The surface covered by the nanobody, on a transglycosylase SLT domain-containing protein from Alphaproteobacteria, combined several helices with the loops beside them. It was rich in tyrosines and bore both acidic and basic side chains.

Target sequence: MLLGYAGSERGTLDGLIAHYATQYDVPEHLVRRVIVRESNYNPAARNGPYYGLMQISHATARGMGYRGEPAGLLDAETNLRYAVRYLAGAYMTAGHNDDRAVQFYARGYYYDAKRLGLLEKSGLR

Starting nanobody: QVQLQESGGGSVQAGGSLKLSCAASGRTFSDLYMGWFRQAPGQDREFVATIEPGGGTDYADSVKGRFTISRDNAKNTGYLQMNSLKPEDTAVYYCAASEDRKLFADETISYWGQGTQVTVSS

Here is the predicted structure of the unmutated complex.
């Protein structure tokens, strides 16, 4: 079923954002906040080891289950699929606080999750 | 391969200051994200501060306003200036570096120093 009149690329991206936010139980507005911060909706963004909409590294994406080549993370859906999973761990570790989740997404949260006993639930183990 | 060596630890009275250094060798430091972590006895390591290759910084709430992280890429060295020290800051301080902005997302891709002891007496 189509969600209204969605012939634009932005309409399709909105659907992908909603899908992965729902799949990983992350507020959609938080996903969008990270996208703005990381790439301003540029799926081709590259900064050092970081790729695409949510600026995830290949190493981090592999930890989230990605098995493709680094450049595949420039595909919008692929990027969201793995980076929203990583954000979900940050959100959980942040106690569902948006500001802290953005901080954790940006700097990493492995030891924060370990101290809280959340490594397995966040997908870091 | 990156090798990290901390220095500048020691003992100081509460209210005092220390500056830690982290000398990097083995590859160019300028491409790396670096951070400081600390571990008190019986505790897991906890985040203290991080600095990006471009100079952006972030701090744990417990040290904001008291600690300052910096880097000198020409010397391949990072620093942690610690002011207004409290007994609660007593810990082994570890320098860490990674190619990944999200430091320690996977422990196997991060480089760690040996640690330097900081002791703050009341």
């Amino acid at each position: 079923m189509l969600l209204g009149y969605a012939g634009s690329e932005r309409g399709t991206l909105d659907g992908l954002i909603a899908h992965y936010a729902t799949q990983y139980d992350v507020p959609e507005h938080l996903v969008r906040r990270v996208i703005v911060r990381e790439s301003n909706y540029n799926p081709a963004a590259r900064n050092g080891p970081y790729y695409g909409l949510m600026q995830i590294s290949h190493a981090t994406a592999r930890g989230m289950g990605y098995r493709g080549e680094p450049a595949g993370l420039l595909d919008a859906e692929t990027n969201l699929r793995y980076a929203v999973r990583y954000l979900a761990g940050a959100y959980m570790t942040a106690g569902h606080n948006d500001d802290r989740a953005v901080q954790f997404y940006a700097r990493g949260y492995y030891y924060d999750a370990k101290r809280l006993g959340l490594l397995e639930k966040s997908g870091l183990r | 391969q990156v090798q990290l060596q901390e220095s500048g630890g020691g003992s100081v009275q509460a209210g005092g200051s220390l500056k830690l250094s982290c000398a990097a060798s083995g590859r160019t430091f300028s491409d790396l994200y670096m951070g400081w972590f600390r571990q008190a006895p019986g505790q897991d390591r906890e985040f203290v501060a991080t600095i990006e290759p471009g100079g952006g910084t972030d701090y744990a709430d417990s040290v904001k306003g008291r600690f300052t992280i910096s880097r000198d890429n020409a010397k391949n060295t990072g620093y942690l200036q610690m002011n207004s020290l409290k007994p609660e800051d007593t810990a082994v301080y570890y320098c860490a570096a990674s190619e990944d902005r999200k430091l320690f997302a996977d422990e196997t891709i991060s480089y760690w120093g040996q640690g330097t002891q900081v002791t703050v007496s009341s």

Residues were numbered sequentially along each chain, without an antibody numbering scheme. All structures and binding outcomes came from computed predictions of the interface, and none was measured.

## Variant 1

E99V/A105F altered two CDR3 residues: Glu99 grazed target Pro49 and Tyr50, and Ala105 rested against target Tyr86. The variant ranked lower than the starting design. It had no reliable pose, though a phenyl ring may have been too bulky for the alanine's place.

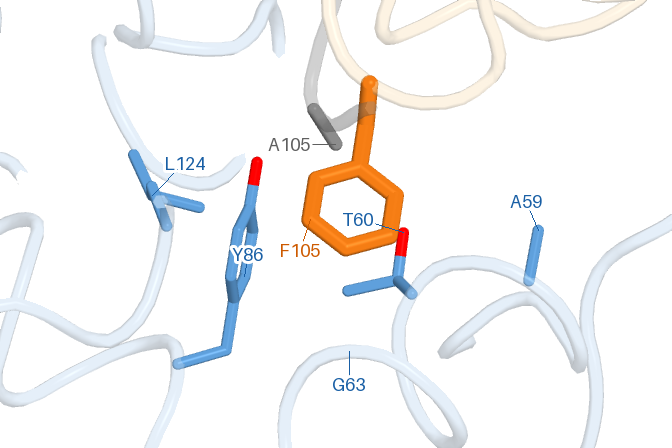
A105F near target Thr60, Tyr86 and Leu124, with the old side chain gray, the new one orange and target residues blue. Here and below, any dashes link polar atoms that lie close in one sampled model; a bond that most other predictions lack is treated as absent in the text.

## Variant 2

In R101Q/K102R, the outgoing Arg101 had formed a salt bridge with target Glu38, while Lys102 lay against target Tyr86, Tyr105 and Arg107. Both backbones hydrogen-bonded to target Tyr50. Predicted binding was about unchanged, and the starting design was kept. Gln101 retained only the backbone bond, but Arg102 took over the bridge to Glu38 and bonded to the target backbone at Gln55 and Tyr105. Gain and loss may have cancelled.

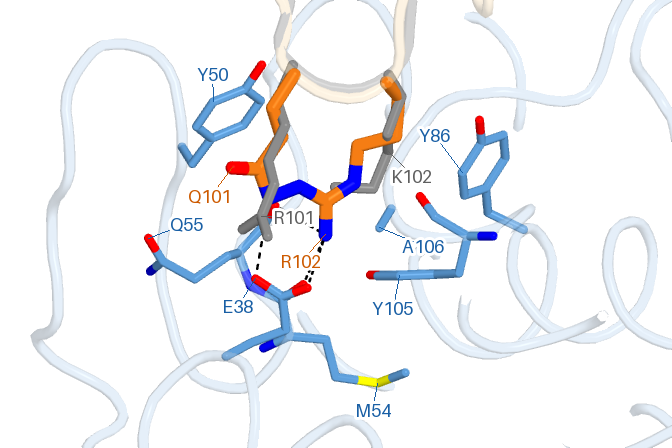
R101Q/K102R among target Glu38, Tyr50, Gln55, Tyr86 and Tyr105.

## Variant 3

D58I/E107F/I109F placed hydrophobic residues at three sites. Asp58 in CDR2 had touched target Gln103, Glu107 had lain against target Tyr110 and hydrogen-bonded to Tyr111, and Ile109 had no consistent partner. By the model, this variant was less likely to bind than the start. Its placement was uncertain, but removing two acids near a partly basic surface was a plausible cost.

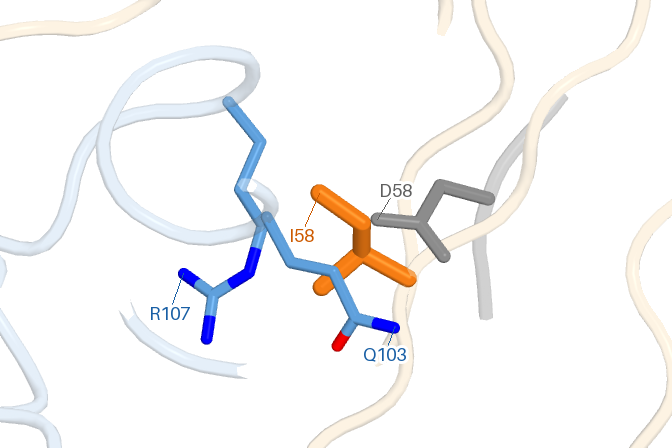
D58I beside target Gln103 and Arg107.

## Variant 4

E99L/K102F replaced the peripheral Glu99 and the lysine lying against target Tyr86, Tyr105 and Arg107. It came out ahead in the prediction and became the best design so far. The contacts did not explain why: Leu99 remained peripheral, Phe102 only brushed target Arg107 and Gly108, and binder Asp44 lost its salt bridge to target Lys114.

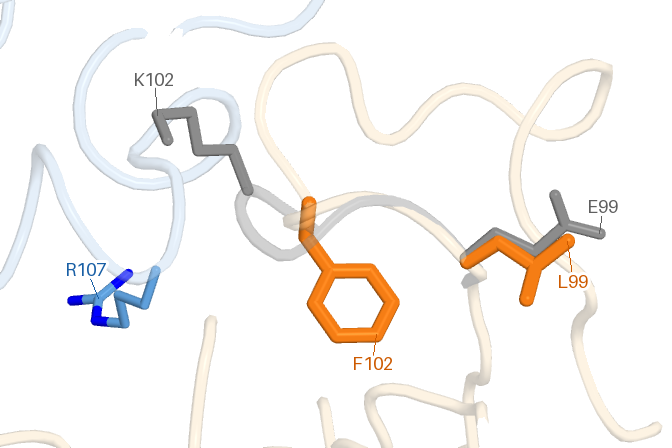
E99L/K102F near target Arg107, with the old binder laid onto the new pose.

## Variant 5

Starting from that design, D100I/L103M changed Asp100, which hydrogen-bonded to target Tyr50 and Ser57, and Leu103, which scarcely reached target Gly108. The pair was predicted to destabilize the complex. Ile100 still lay against Tyr50 and Ser57, and Met103 reached target Thr60, Tyr86 and Leu124. The added packing apparently did not repay the aspartate's lost hydrogen bonds.

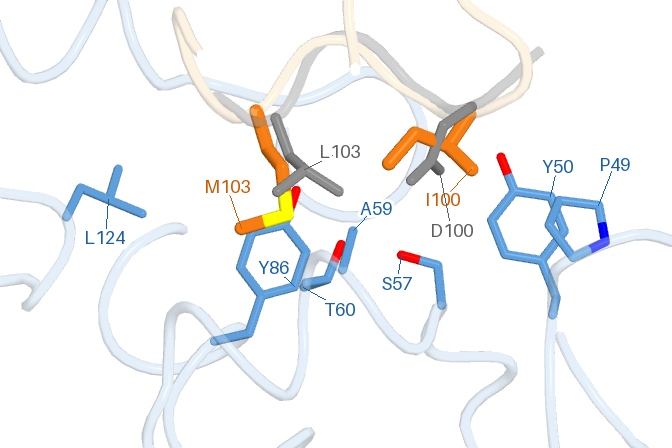
D100I/L103M with target Tyr50, Ser57, Thr60, Tyr86 and Leu124.

## Variant 6

D58E/D100S lengthened Asp58, now salt-bridged to target Arg107, and shortened Asp100, the partner of target Tyr50 and Ser57. The variant ranked far below the best design so far and could not be placed with confidence. Serine may have been a poor substitute for a carboxylate accepting bonds from two hydroxyls.

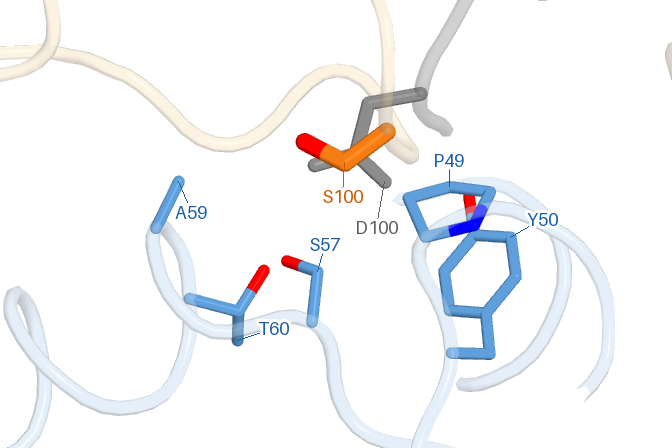
D100S near target Tyr50 and Ser57.

## Variant 7

L99V/R101D combined a change at the marginal Leu99 with charge reversal at Arg101, which paired with target Glu38 and lay against Tyr50 and Ala106. Predicted binding was much weaker. No dependable pose emerged, but an acid facing Glu38 would be expected to repel it.

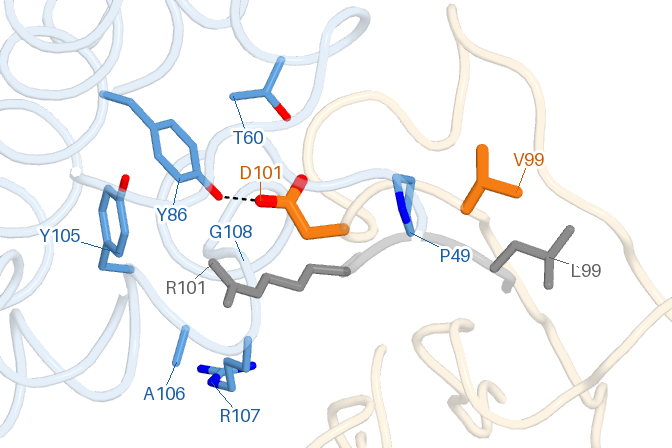
L99V/R101D with target Pro49, Tyr86, Tyr105 and Ala106.

## Variant 8

T50E/D58T altered two CDR2 residues that touched target Arg107, Thr50 by packing and Asp58 through a salt bridge. The model judged this variant far less likely to bind and left its pose unresolved. Moving the acid to position 50 may have crowded the arginine while giving up the existing bridge.

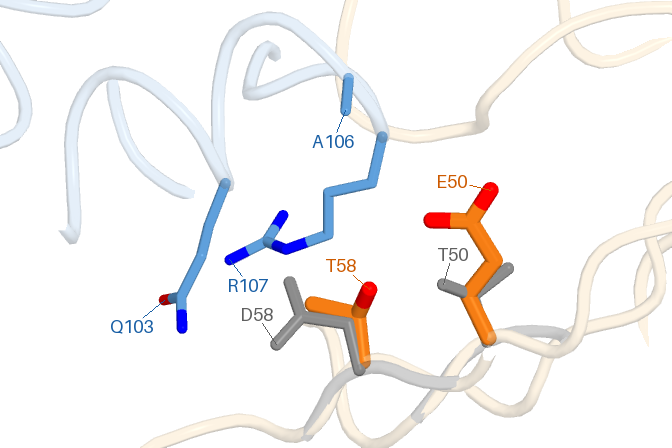
T50E/D58T near target Gln103 and Arg107, with the variant laid onto the earlier design's pose.

## Variant 9

D100S/F104V replaced Asp100, bonded to target Tyr50 and Ser57, together with Phe104, which just reached target Tyr110. It came out far behind in the prediction, with no trustworthy pose. A second large loss involving Ser100 cast suspicion on that replacement, although it was never tested alone.

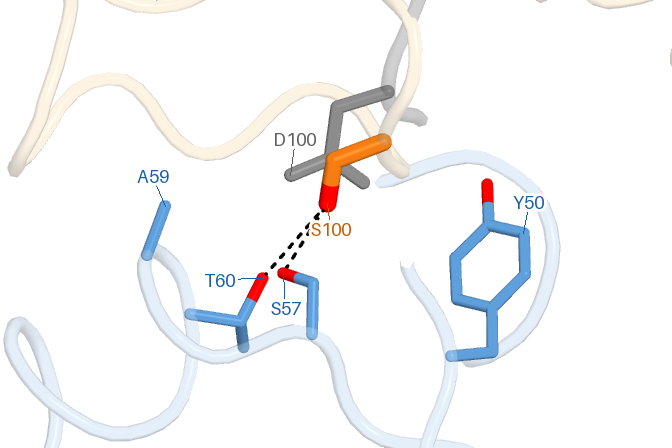
D100S beside target Tyr50, Ser57 and Thr60.

## Variant 10

D58E/L99E extended the acid that met target Gln103 and Arg107, and restored glutamate where Leu99 skimmed target Pro49 and Tyr50. This variant ranked higher than the best design so far and took its place. Glu58 hydrogen-bonded to Gln103 and stayed against Arg107 without the salt bridge, while Glu99 remained marginal. The longer reach may have helped, and the result pointed further to Ser100 as the liability in variant 6.

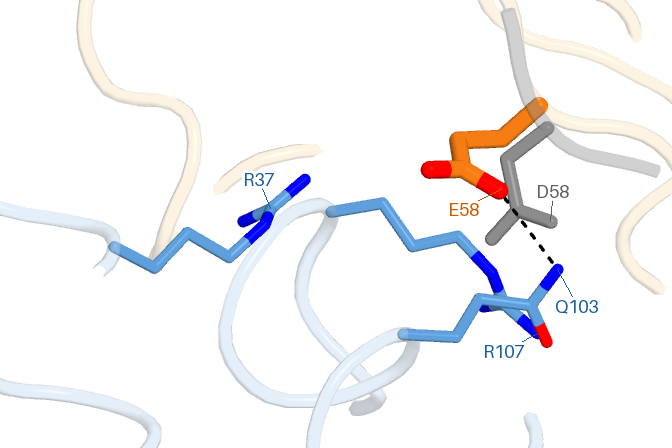
D58E with target Arg37, Gln103 and Arg107.

## Variant 11

F102Y/L103I was made in this new background, where Phe102 nestled among target Tyr50, Ile56, Thr60, Tyr86 and Tyr105, and Leu103 touched target Ala59. The variant was predicted to bind far more weakly. Tyr102 kept Thr60 and Tyr86 and met Gly108, but lost the other three partners, while Ile103 only grazed target Arg107. The added hydroxyl or the branching of isoleucine may have displaced the loop.

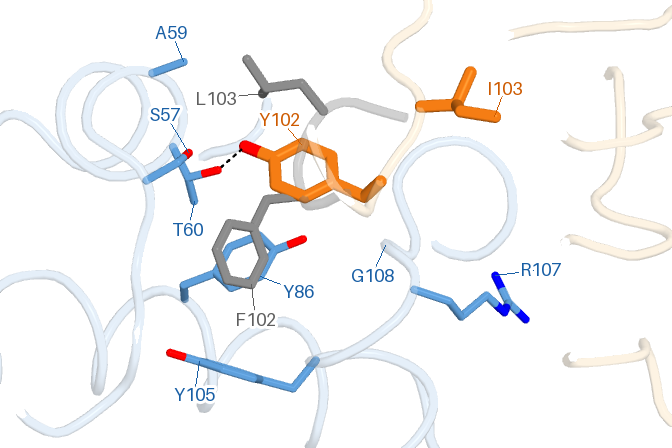
F102Y/L103I among target Ala59, Thr60, Tyr86, Tyr105 and Gly108.

## Variant 12

F102R/L103K/T108G changed the same phenylalanine in its tyrosine-lined site, the leucine on target Ala59, and Thr108, which had no lasting contact. These replacements were predicted to stabilize the complex greatly, and all were carried forward. Arg102 formed a salt bridge with target Glu38, bonded to the backbone of Gln55 and Tyr105, and lay against Tyr86, Tyr105 and Gly108. Lys103 stayed on Ala59, Gly108 of the binder had no steady partner, and binder Asp106 gained hydrogen bonds to target Tyr110 and Tyr111.

Unlike in variant 2, Arg102 now accompanied Arg101, so two arginines could engage Glu38. The glycine may also have let the loop settle, but the contributions could not be separated.

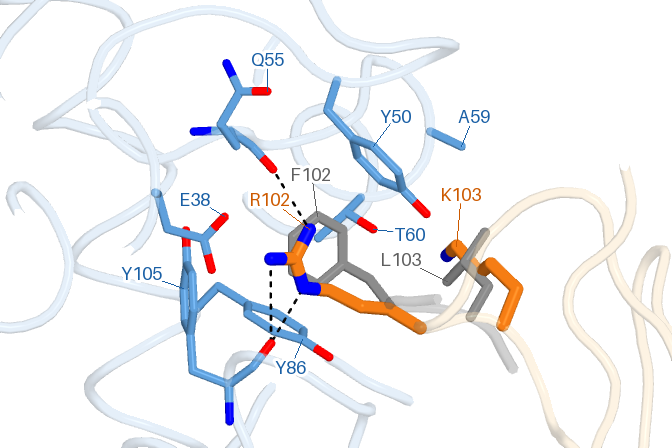
F102R/L103K with target Glu38, Gln55, Ala59, Tyr86 and Tyr105.

## Variant 13

Y33E/D106M replaced Tyr33 in CDR1, which rested on target Tyr50, and Asp106, which bonded to target Tyr110 and Tyr111 and paired with Lys114. It ranked far lower than variant 12 and lacked a reliable pose. Methionine could not reproduce that polar network, and lost aromatic packing probably added to the cost.

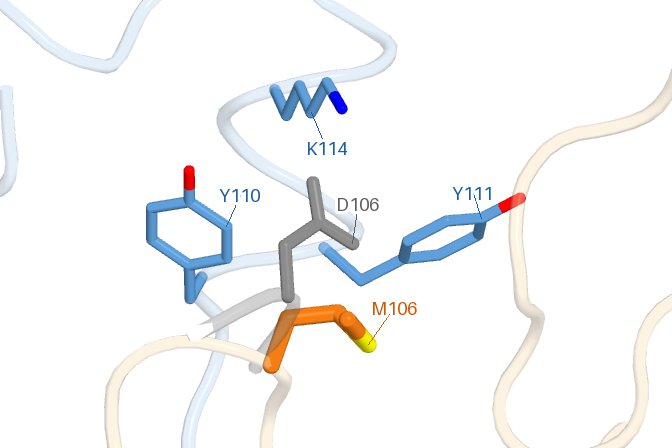
D106M beside target Tyr110, Tyr111 and Lys114.

## Variant 14

D100N/K103Y/A105G altered Asp100 at target Tyr50 and Ser57, Lys103 at target Ala59, and Ala105, which touched target Tyr110 and bonded through its backbone to Tyr111. Binding became much less likely, by the model. With the pose uncertain, lost charge, added bulk and a looser backbone were all possible causes.

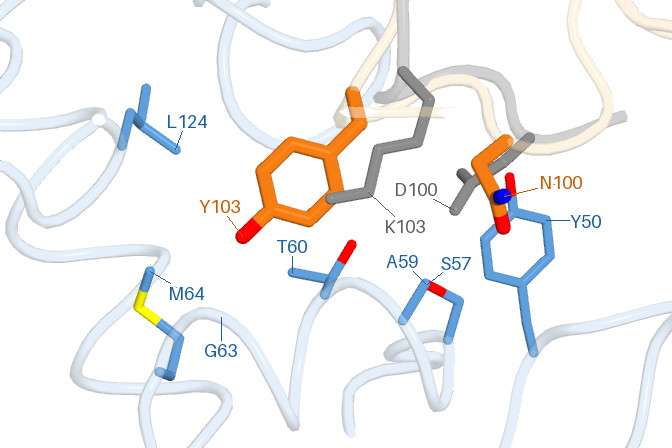
D100N/K103Y near target Tyr50, Ser57, Ala59 and Thr60.

## Variant 15

Y59S/F104L shrank two aromatic residues: Tyr59 bonded through its backbone to target Gln103, and Phe104 lightly touched target Tyr110 and Tyr111. The prediction put this variant far behind and gave no firm pose. Such modest side-chain contacts did not account for the loss, so the rings may have supported the nanobody's own loops.

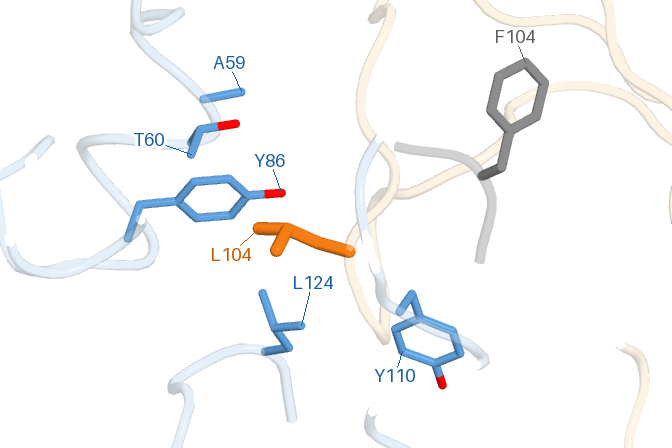
F104L near target Tyr86 and Tyr110, with the variant laid onto the earlier design's pose.

## Variant 16

A105V/D106Q changed the two residues lying against target Tyr110 and Tyr111, of which Asp106 also paired with Lys114. The replacements were predicted to destabilize the complex severely, and no pose was dependable. Glutamine lacked the charge for the salt bridge, and valine may have crowded the tyrosines.

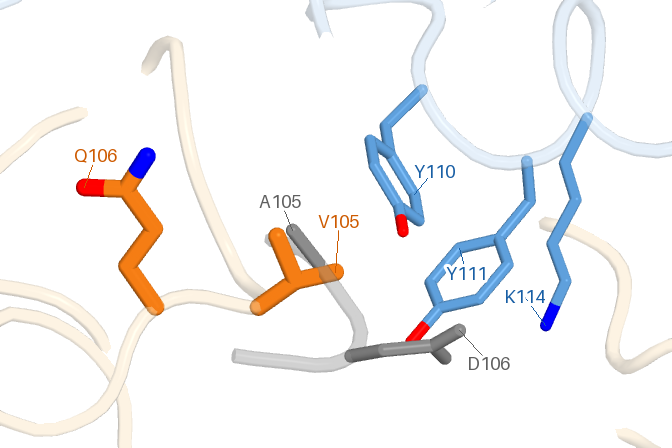
A105V/D106Q near target Tyr110, Tyr111 and Lys114, with the variant laid onto the earlier design's pose.

## The resulting interface

The best design overall was variant 12, which differed from the start by D58E/K102R/L103K/T108G. It ranked far higher than the start, and its interface was predicted with confidence.

Final nanobody: QVQLQESGGGSVQAGGSLKLSCAASGRTFSDLYMGWFRQAPGQDREFVATIEPGGGTEYADSVKGRFTISRDNAKNTGYLQMNSLKPEDTAVYYCAASEDRRKFADEGISYWGQGTQVTVSS

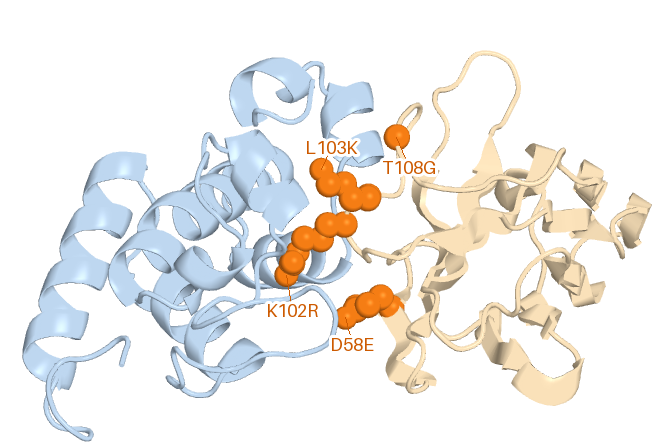
The final complex, with the target pale blue, the binder pale orange and the side chains that differ from the start as orange spheres.

The predictions favored a CDR3 with precisely placed charges. Arg101 and Arg102 converged on target Glu38 and bonded to the nearby backbone, Asp100 engaged target Tyr50 and Ser57, and Asp106 tied together target Tyr110, Tyr111 and Lys114. A small Ala105 fitted against Tyr110. In CDR2, Glu58 suited the basic patch, finally pairing with target Arg37 and lying against Arg107. Binder Tyr33 covered target Tyr50, while framework Phe37, Arg45 and Trp112 enclosed target Tyr111, and Phe47 met Arg107.

The model disfavored variants that removed the acid at binder position 58, 100 or 106, reversed the charge at 101, replaced Ala105 or shrank Phe104. Because replacements always came in groups, these preferences remained inferences. Taken together, they favored matching the target's charges and hydroxyl groups over trading those polar contacts for hydrophobic bulk.